Student: The target is an Fe2OG dioxygenase domain-containing protein from Streptomyces.

Target sequence: MPSSTADLALEWRESAAGVFTTDSVPTNLTDRMQRVILDSPLWAPAPFGLRAQQSVDVTRRVQQHIPRTRMTDTMLELAEYVTHAVQQAGERLLTGGAASELCVLEYQHTRSGDSFPWHRDSSPERPRCFTMVLYLPYGELRGGATQFQLAESGEPDFEVTARQGRVMLFRSELRHRGQTVSSGDKYALVANFRLRT

Starting nanobody, numbered sequentially along the chain: QVQLVESGGGLVQAGGSLRLSCAASGYIDSYDYMGWFRQAPGKEREGVAAMDLEDGSTLYADSVKGRFTISRDKGKNTVYLQMDSLKPEDTATYYCAAFHLRSVFSGYSHWGQGTQVTVSS

Structure prediction before any mutation:
């Protein structure tokens, strides 16, 4: 890994209330991250094996993951490098400078035809302050956006496209889902954080 | 404090039907989902069906889609699993759960005691 004295500098924009994005992660870094996970034998079924039943049949979900405990040293080093910079931004942008701690860090893979159901990453029983998603899709991805219900309308009213190398950082209580992947493979690095006690 | 009580399990012939019930006591509004999981001997517990507690939308395992229907009683904290066209491979202990999608198998979920469903050929 690069020296621990060199922090990754990222330029953020607020894309919706409580949702920030950046496209400024260096391409050589995100390309390397993608290469170390793409054909890894470490992918395992995620615990969310249910699929949506819809009248239009657009929401199904089968997901694989590589949790932190199964990552190689290289996977973890690259993930922590990006996550550290994003954590600093989340503390500045979403907690008013209050310190946070990492709760979940994993690589995720959603196959063509699959989705991820509506949910929140935070709850009273399992509090979280903000969530990071770094998108690492392979090939030409269609669909697979992260969709939000910001106005509590029951319909998606905002989305972030899963562009290679884009990071999304958002308040963990926001209701969101993974749009169906219509073609390609959606890979991502996902983390969530809670306030440090 | 949430507690979940399942009922409605039993022995049935293949092609038959059963209806499972799960009564929740306590406050469940903060959970994402209520639903059903099952575990056959020698297998891991797997999701069967779930209902989003905010909008009522449903999720199903591929193996039960079109045969099982999850529903919720209006005005009560009770969810049901209507199981039609039962097959021997549906034989399992069925568990009701209230859970957050990101932490189903953690200490943050509430589980019922389980009810046995046995489907004979």
């Amino acid at each position: 890994m690069p020296s621990s004295t060199a922090d990754l500098a990222l330029e953020w924009r607020e894309s919706a209330a409580g949702v920030f994005t950046t496209d400024s992660v260096p391409t050589n870094l995100t390309d390397r991250m993608q290469r170390v996970i793409l054909d890894s034998p470490l992918w395992a079924p995620a615990p969310f094996g249910l699929r949506a039943q819809q009248s239009v049949d657009v929401t199904r979900r089968v997901q694989q993951h590589i949790p932190r405990t199964r990552m190689t040293d290289t996977m973890l080093e690259l993930a922590e490098y990006v996550t550290h910079a994003v954590q600093q931004a989340g503390e500045r942008l979403l907690t008013g400078g209050a310190a946070s701690e990492l709760c979940v860090l994993e690589y995720q893979h959603t196959r063509s035809g699959d989705s991820f159901p509506w949910h929140r990453d935070s709850s009273p029983e399992r509090p979280r302050c903000f969530t990071m998603v770094l998108y690492l899709p392979y090939g030409e991805l269609r669909g697979g956006a992260t969709q939000f219900q910001l106005a509590e309308s029951g319909e998606p009213d905002f989305e972030v496209t899963a562009r290679q190398g884009r990071v999304m950082l958002f308040r963990s209580e926001l209701r969101h889902r993974g749009q169906t992947v219509s073609s390609g493979d959606k890979y991502a690095l996902v983390a969530n954080f809670r306030l440090r006690t | 404090q949430v507690q979940l009580v399942e009922s409605g399990g039993g022995l049935v012939q293949a092609g038959g039907s059963l209806r499972l019930s799960c009564a929740a006591s306590g406050y469940i509004d903060s959970y994402d989902y209520m639903g059903w999981f099952r575990q056959a001997p020698g297998k891991e517990r797997e999701g069967v069906a779930a209902m989003d507690l905010e909008d009522g939308s449903t999720l199903y395992a591929d193996s039960v889609k079109g045969r099982f229907t999850i529903s919720r009683d209006k005005g009560k904290n009770t969810v049901y699993l209507q199981m039609d066209s039962l097959k021997p491979e549906d034989t399992a202990t069925y568990y009701c759960a209230a859970f957050h999608l990101r932490s189903v198998f953690s200490g943050y979920s509430h589980w019922g005691q389980g009810t046995q469903v046995t489907v004979s050929s």

Tutor: Every structure and binding outcome here is a computational prediction, and none has been measured.

Student: The first design makes D55Q in CDR2 and S103E in CDR3. D55 forms a salt bridge with the target's R175, and S103 rests against its R126. What happens?

Tutor: The pair is predicted to strengthen binding, and this design becomes the parent. Q55 hydrogen-bonds to the target's R175, Q149 and S153 backbone, while E103 forms salt bridges with its R126 and R128. An acid suits those arginines, though either mutation could supply the gain.

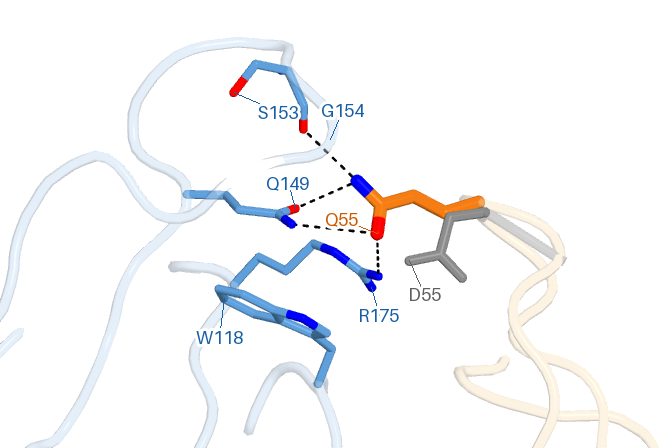
D55Q near the target's Q149, S153 and R175, with the old side chain gray, the new one orange and target residues blue. Here and below, any dashes link polar atoms that lie close in one sampled model; the discussion ignores those that don't recur across predictions.

Student: What about L101I in CDR3? The leucine lies against the target's F116, P117 and H119.

Tutor: That is expected to help, so it carries forward. I101 keeps F116 and H119 and adds a backbone-to-backbone hydrogen bond with the target's G49. Isoleucine branches closer to the main chain, which may settle the loop against this surface.

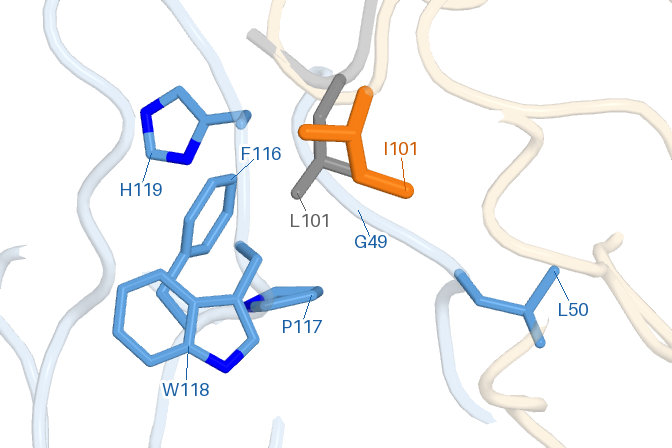
L101I beside the target's G49, F116, P117 and H119.

Student: Suppose H100L comes with I101L. H100 hydrogen-bonds to the target's E125 and touches R126, while I101 meets its G49, F116 and H119.

Tutor: This design is predicted to bind worse, so the parent stays. L100 still touches R126 but cannot make the E125 bond, and L101 keeps the isoleucine's contacts. Both the lost bond and the changed shapes could contribute.

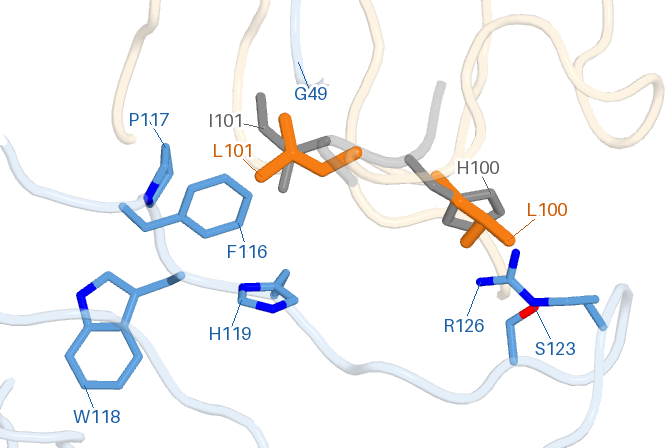
H100L and I101L among the target's G49, F116, H119 and R126.

Student: How do S30G in CDR1 and E103H fare? S30 touches the target's P124 and hydrogen-bonds to E125, and E103 pairs with its R126 and R128.

Tutor: They are expected to hurt, and neither is kept. G30 only grazes the target. H103 hydrogen-bonds to R126, but both salt bridges go, and a mostly neutral histidine is probably a poorer partner for arginines. The glycine may share the blame.

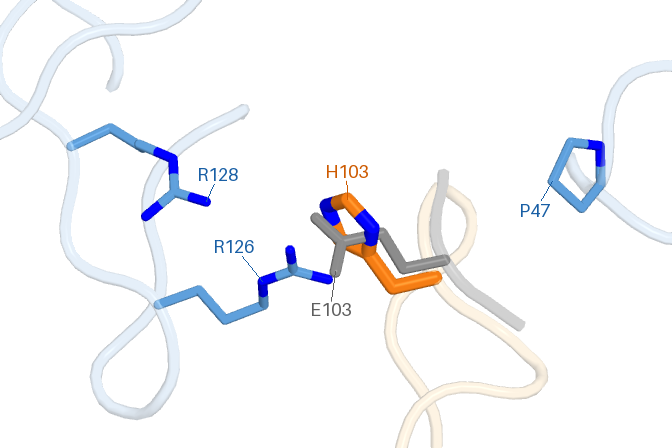
E103H near the target's P47, R126 and R128.

Student: In CDR2, E54 forms salt bridges with the target's R120 and R175. What does E54W do?

Tutor: It is predicted to weaken binding and is dropped. The tryptophan lies against the target's Q149, E152 and R175, while the binder's Q55 loses some contact with R175. Extra surface apparently cannot replace a negative charge between two arginines.

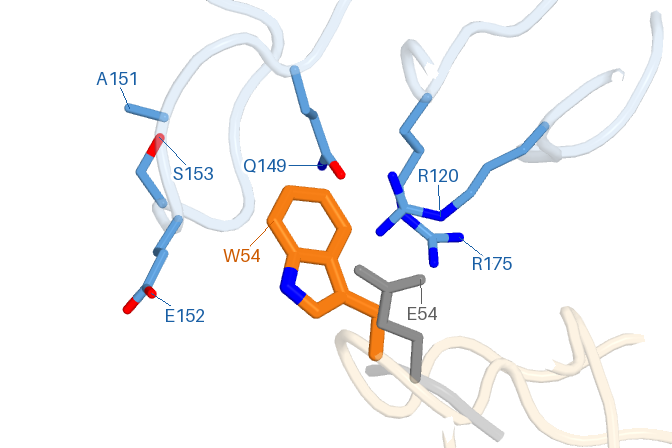
E54W beside the target's R120, Q149, E152 and R175.

Student: Take D32F and Y33E in CDR1. D32 touches the target's H119, and Y33 hydrogen-bonds to the backbone of its W118.

Tutor: The design is predicted to bind far worse, so the parent stands. No reliable placement emerges, leaving no new contacts to interpret. Losing the tyrosine's bond or adding bulk at 32 could be responsible.

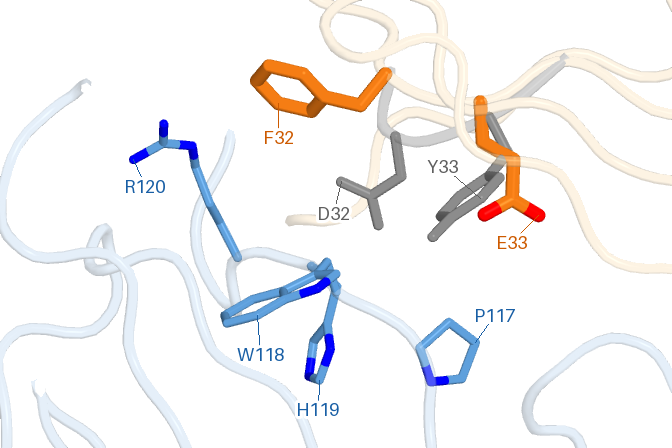
D32F and Y33E laid onto the parent's pose, near the target's W118, H119 and R120.

Student: And Y33E with H100Q? That replaces the residues bonded to the target's W118 backbone and E125.

Tutor: This is expected to hurt greatly and is also set aside. Again the model cannot place the binder with confidence. Y33E is common to both designs, which casts suspicion on it, but neither isolates it.

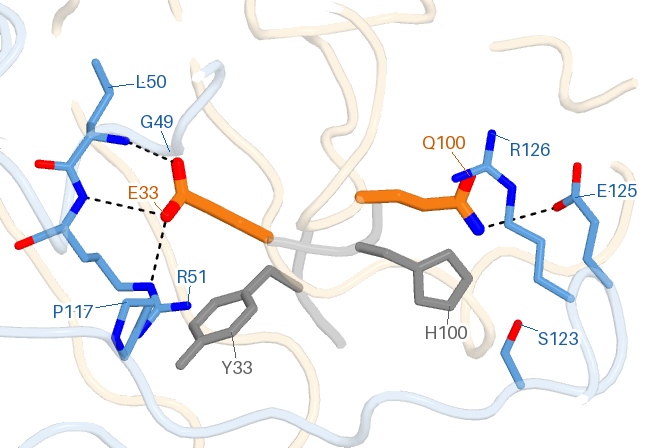
Y33E and H100Q, with target residues including P117, E125 and R126.

Student: What about A50G in CDR2 with R102F in CDR3? A50 just brushes the target's L50. R102 lies against its F116 and H119 and forms a salt bridge with its E106.

Tutor: Together they are predicted to weaken binding sharply, so neither stays. The binding arrangement becomes uncertain. Phenylalanine removes a polar side chain and glycine may loosen the nanobody's own structure, but these are only possibilities.

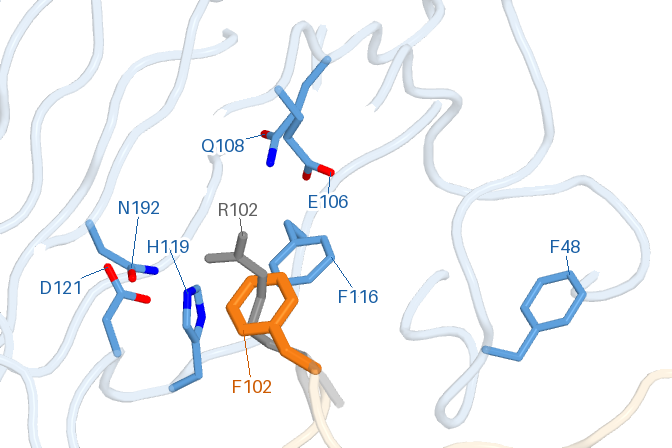
R102F near the target's E106, F116, H119 and D121.

Student: Another design combines D52S in CDR2 with I101Y. D52 has a salt bridge to the target's R175, and I101 sits against its G49, F116 and H119.

Tutor: It is predicted to bind worse than the parent, which remains. S52 hardly reaches R175. Y101 keeps the G49 bond and reaches the target's F48, but the binder's Y33 loses its bond to W118 and its L59 leaves P117. The lost charge or the larger ring could explain the result.

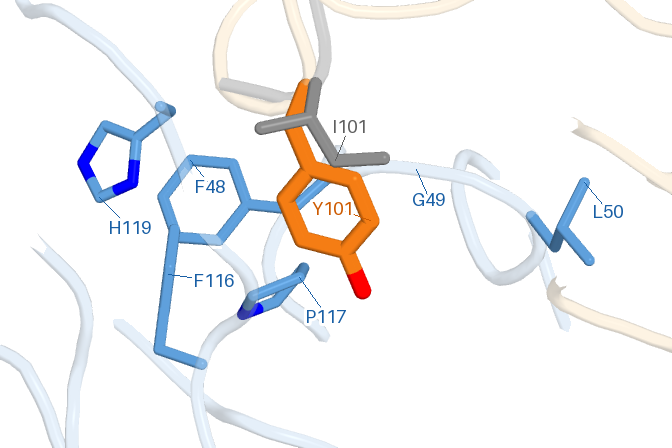
I101Y among the target's F48, G49, F116 and P117.

Student: What does H100N do alone, given the histidine's contacts with the target's E125 and R126?

Tutor: It is expected to hurt, so the histidine stays. N100 merely skims the target's S123, and the binder's E103 loses its salt bridge to R128. Polarity alone seems insufficient here, and the ring's size and shape may matter.

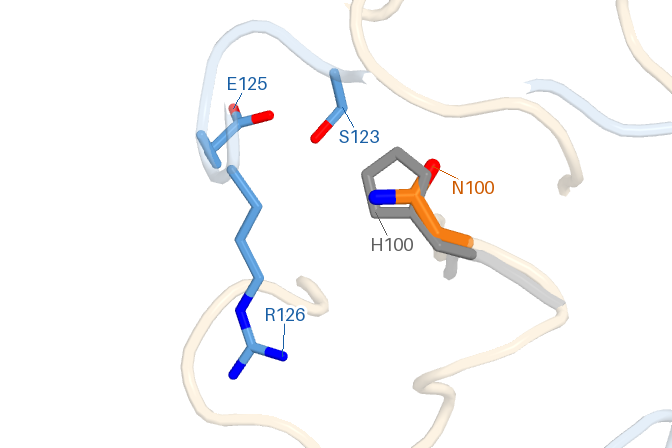
H100N near the target's S123, E125 and R126.

Student: And I101T, at the residue touching the target's G49, F116 and H119?

Tutor: The threonine is predicted to weaken binding and is not kept. The binder shifts, and T101 touches the target's F48 and F116 without the G49 bond. Threonine branches like isoleucine but is smaller and polar, so branching alone is probably not enough.

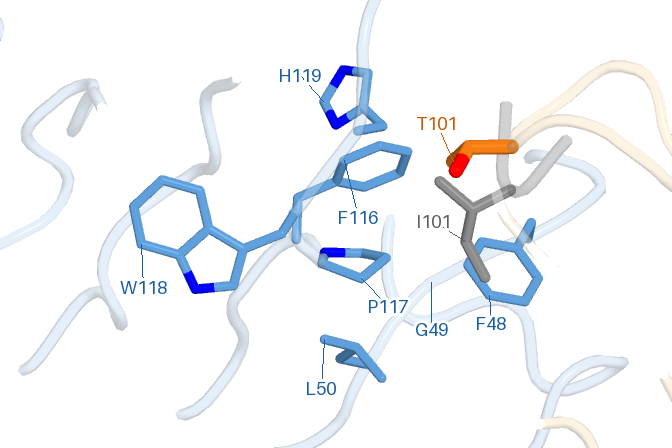
I101T beside the target's F48, G49, F116 and H119.

Student: In CDR1, Y31 rests on the target's E125 and D32 on its H119. How about Y31H with D32Q?

Tutor: This design is predicted to bind better and becomes the parent. The pose shifts. H31 touches the target's R120, S123 and P124 and hydrogen-bonds to the S122 backbone, while Q32 makes little contact. The binder's D29 takes over from S30, bonding to the target's S123 and E125 backbone. The rearranged loop may fit better, though the two mutations' shares are unclear.

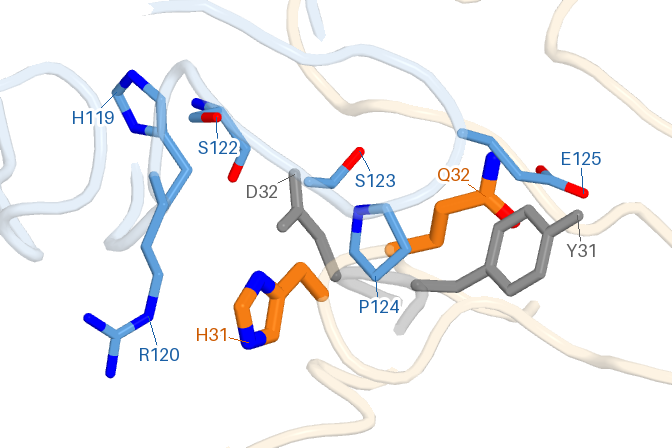
Y31H and D32Q along the target's H119, R120, S122, S123, P124 and E125.

Student: What about H100F with R102N? In this parent, H100 bonds to the target's R120 backbone and touches R126. R102 still meets its E106, F116 and H119.

Tutor: The combination is expected to help, and both carry forward. F100 lies against the target's S123 and R126. N102 gives up the E106 salt bridge but keeps F116 and H119 and hydrogen-bonds to D121 and R126. Keeping a flat ring at 100 and removing a positive charge near R126 are both plausible reasons.

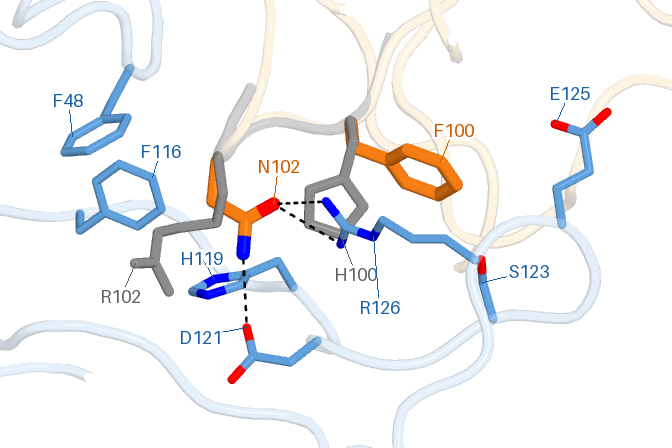
H100F and R102N among the target's F116, H119, D121, S123 and R126.

Student: How does I101L do by itself on this parent? The isoleucine now touches the target's G49, F116, P117 and H119, with the backbone bond to G49.

Tutor: It is predicted to bind far worse, so I101 stays. The pose moves and leucine loses G49, though it keeps the other three. The binder's N102 also leaves the target's H119. The two side chains are isomers, so shape seems decisive. The G49 bond may be only part of it, since the H100L and I101L design retains that bond.

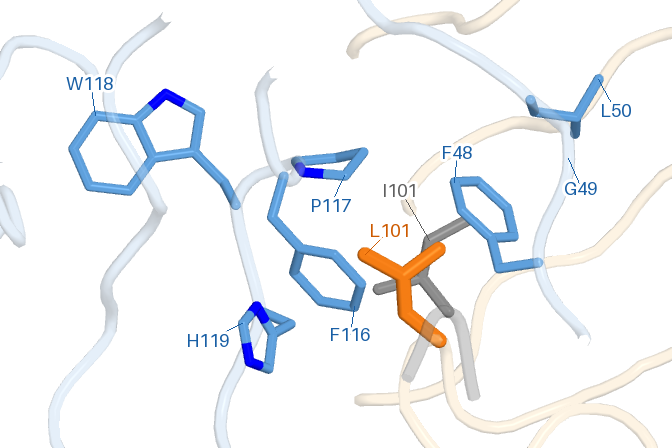
I101L beside the target's G49, F116, P117 and H119.

Student: Consider H31Y with Y108L in CDR3. H31 contacts the target's R120, S122 and S123, and Y108 leans on its R126.

Tutor: These are predicted to weaken binding, leaving the parent unchanged. Y31 returns to the target's E125, and the binder's S30 regains its contacts as D29 loses S123 and P124. L108 still touches R126. Undoing the CDR1 arrangement may be the cost, but so may losing an aromatic ring beside the arginine.

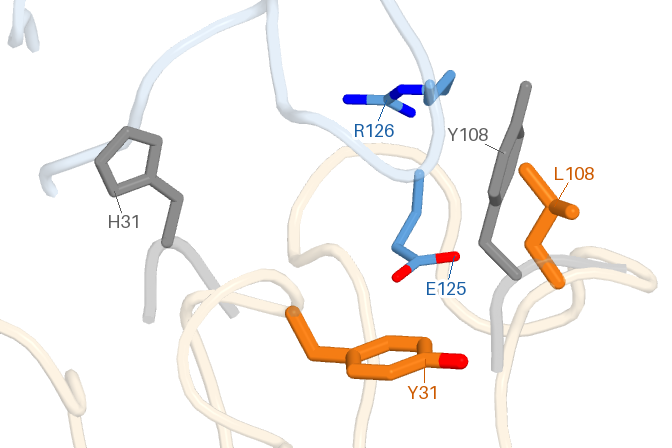
H31Y and Y108L near the target's E125 and R126, with the parent laid onto the new pose.

Student: And L59K in CDR2 with I101A? L59 lies against the target's L50 and P117, and I101 spans its G49, F116, P117 and H119.

Tutor: They are expected to hurt a great deal and are discarded. The binder shifts, K59 finds no lasting partner, and A101 touches only F116. Both mutations strip hydrophobic contact from around P117, which probably explains the loss.

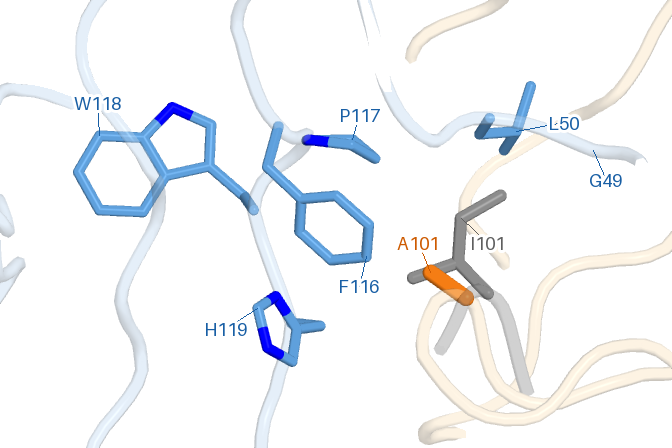
I101A near the target's G49, F116, P117 and H119.

Student: Which design comes out best overall?

Tutor: The one that adds H100F and R102N, carrying also Y31H, D32Q, D55Q, L101I and S103E. It is predicted to bind far better than the starting nanobody, with a confidently modelled interface.

Final sequence: QVQLVESGGGLVQAGGSLRLSCAASGYIDSHQYMGWFRQAPGKEREGVAAMDLEQGSTLYADSVKGRFTISRDKGKNTVYLQMDSLKPEDTATYYCAAFFINEVFSGYSHWGQGTQVTVSS

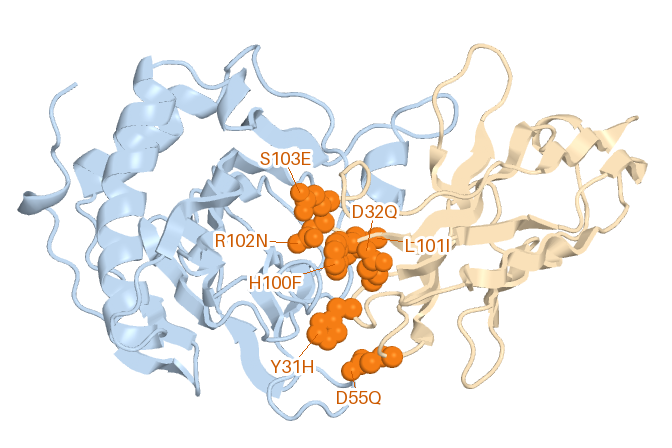
The final complex, with the target pale blue, the binder pale orange and side chains that differ from the start as orange spheres.

Student: So what does this target want from a binder?

Tutor: The predictions favor hydrophobic contact around the target's F116 and P117, with isoleucine at binder position 101 and L59 nearby. They also favor acids facing its arginines: E54 for R120 and R175, D52 for R175, and E103 for R126 and R128. Neutral Q55 adds hydrogen bonds beside them.

Along the target's W118 to R126 loop, the preferred binder has Y33 and H31 bonding to the backbone, a flat ring at 100 and a small polar asparagine at 102. Many of these preferences rest on paired mutations, so they are less certain.

The clearest things to avoid, each seen alone, are leucine or threonine at 101, asparagine at 100 and tryptophan at 54. The paired designs also argue against Y33E, R102F and trimming the hydrophobic contacts at 59 and 101.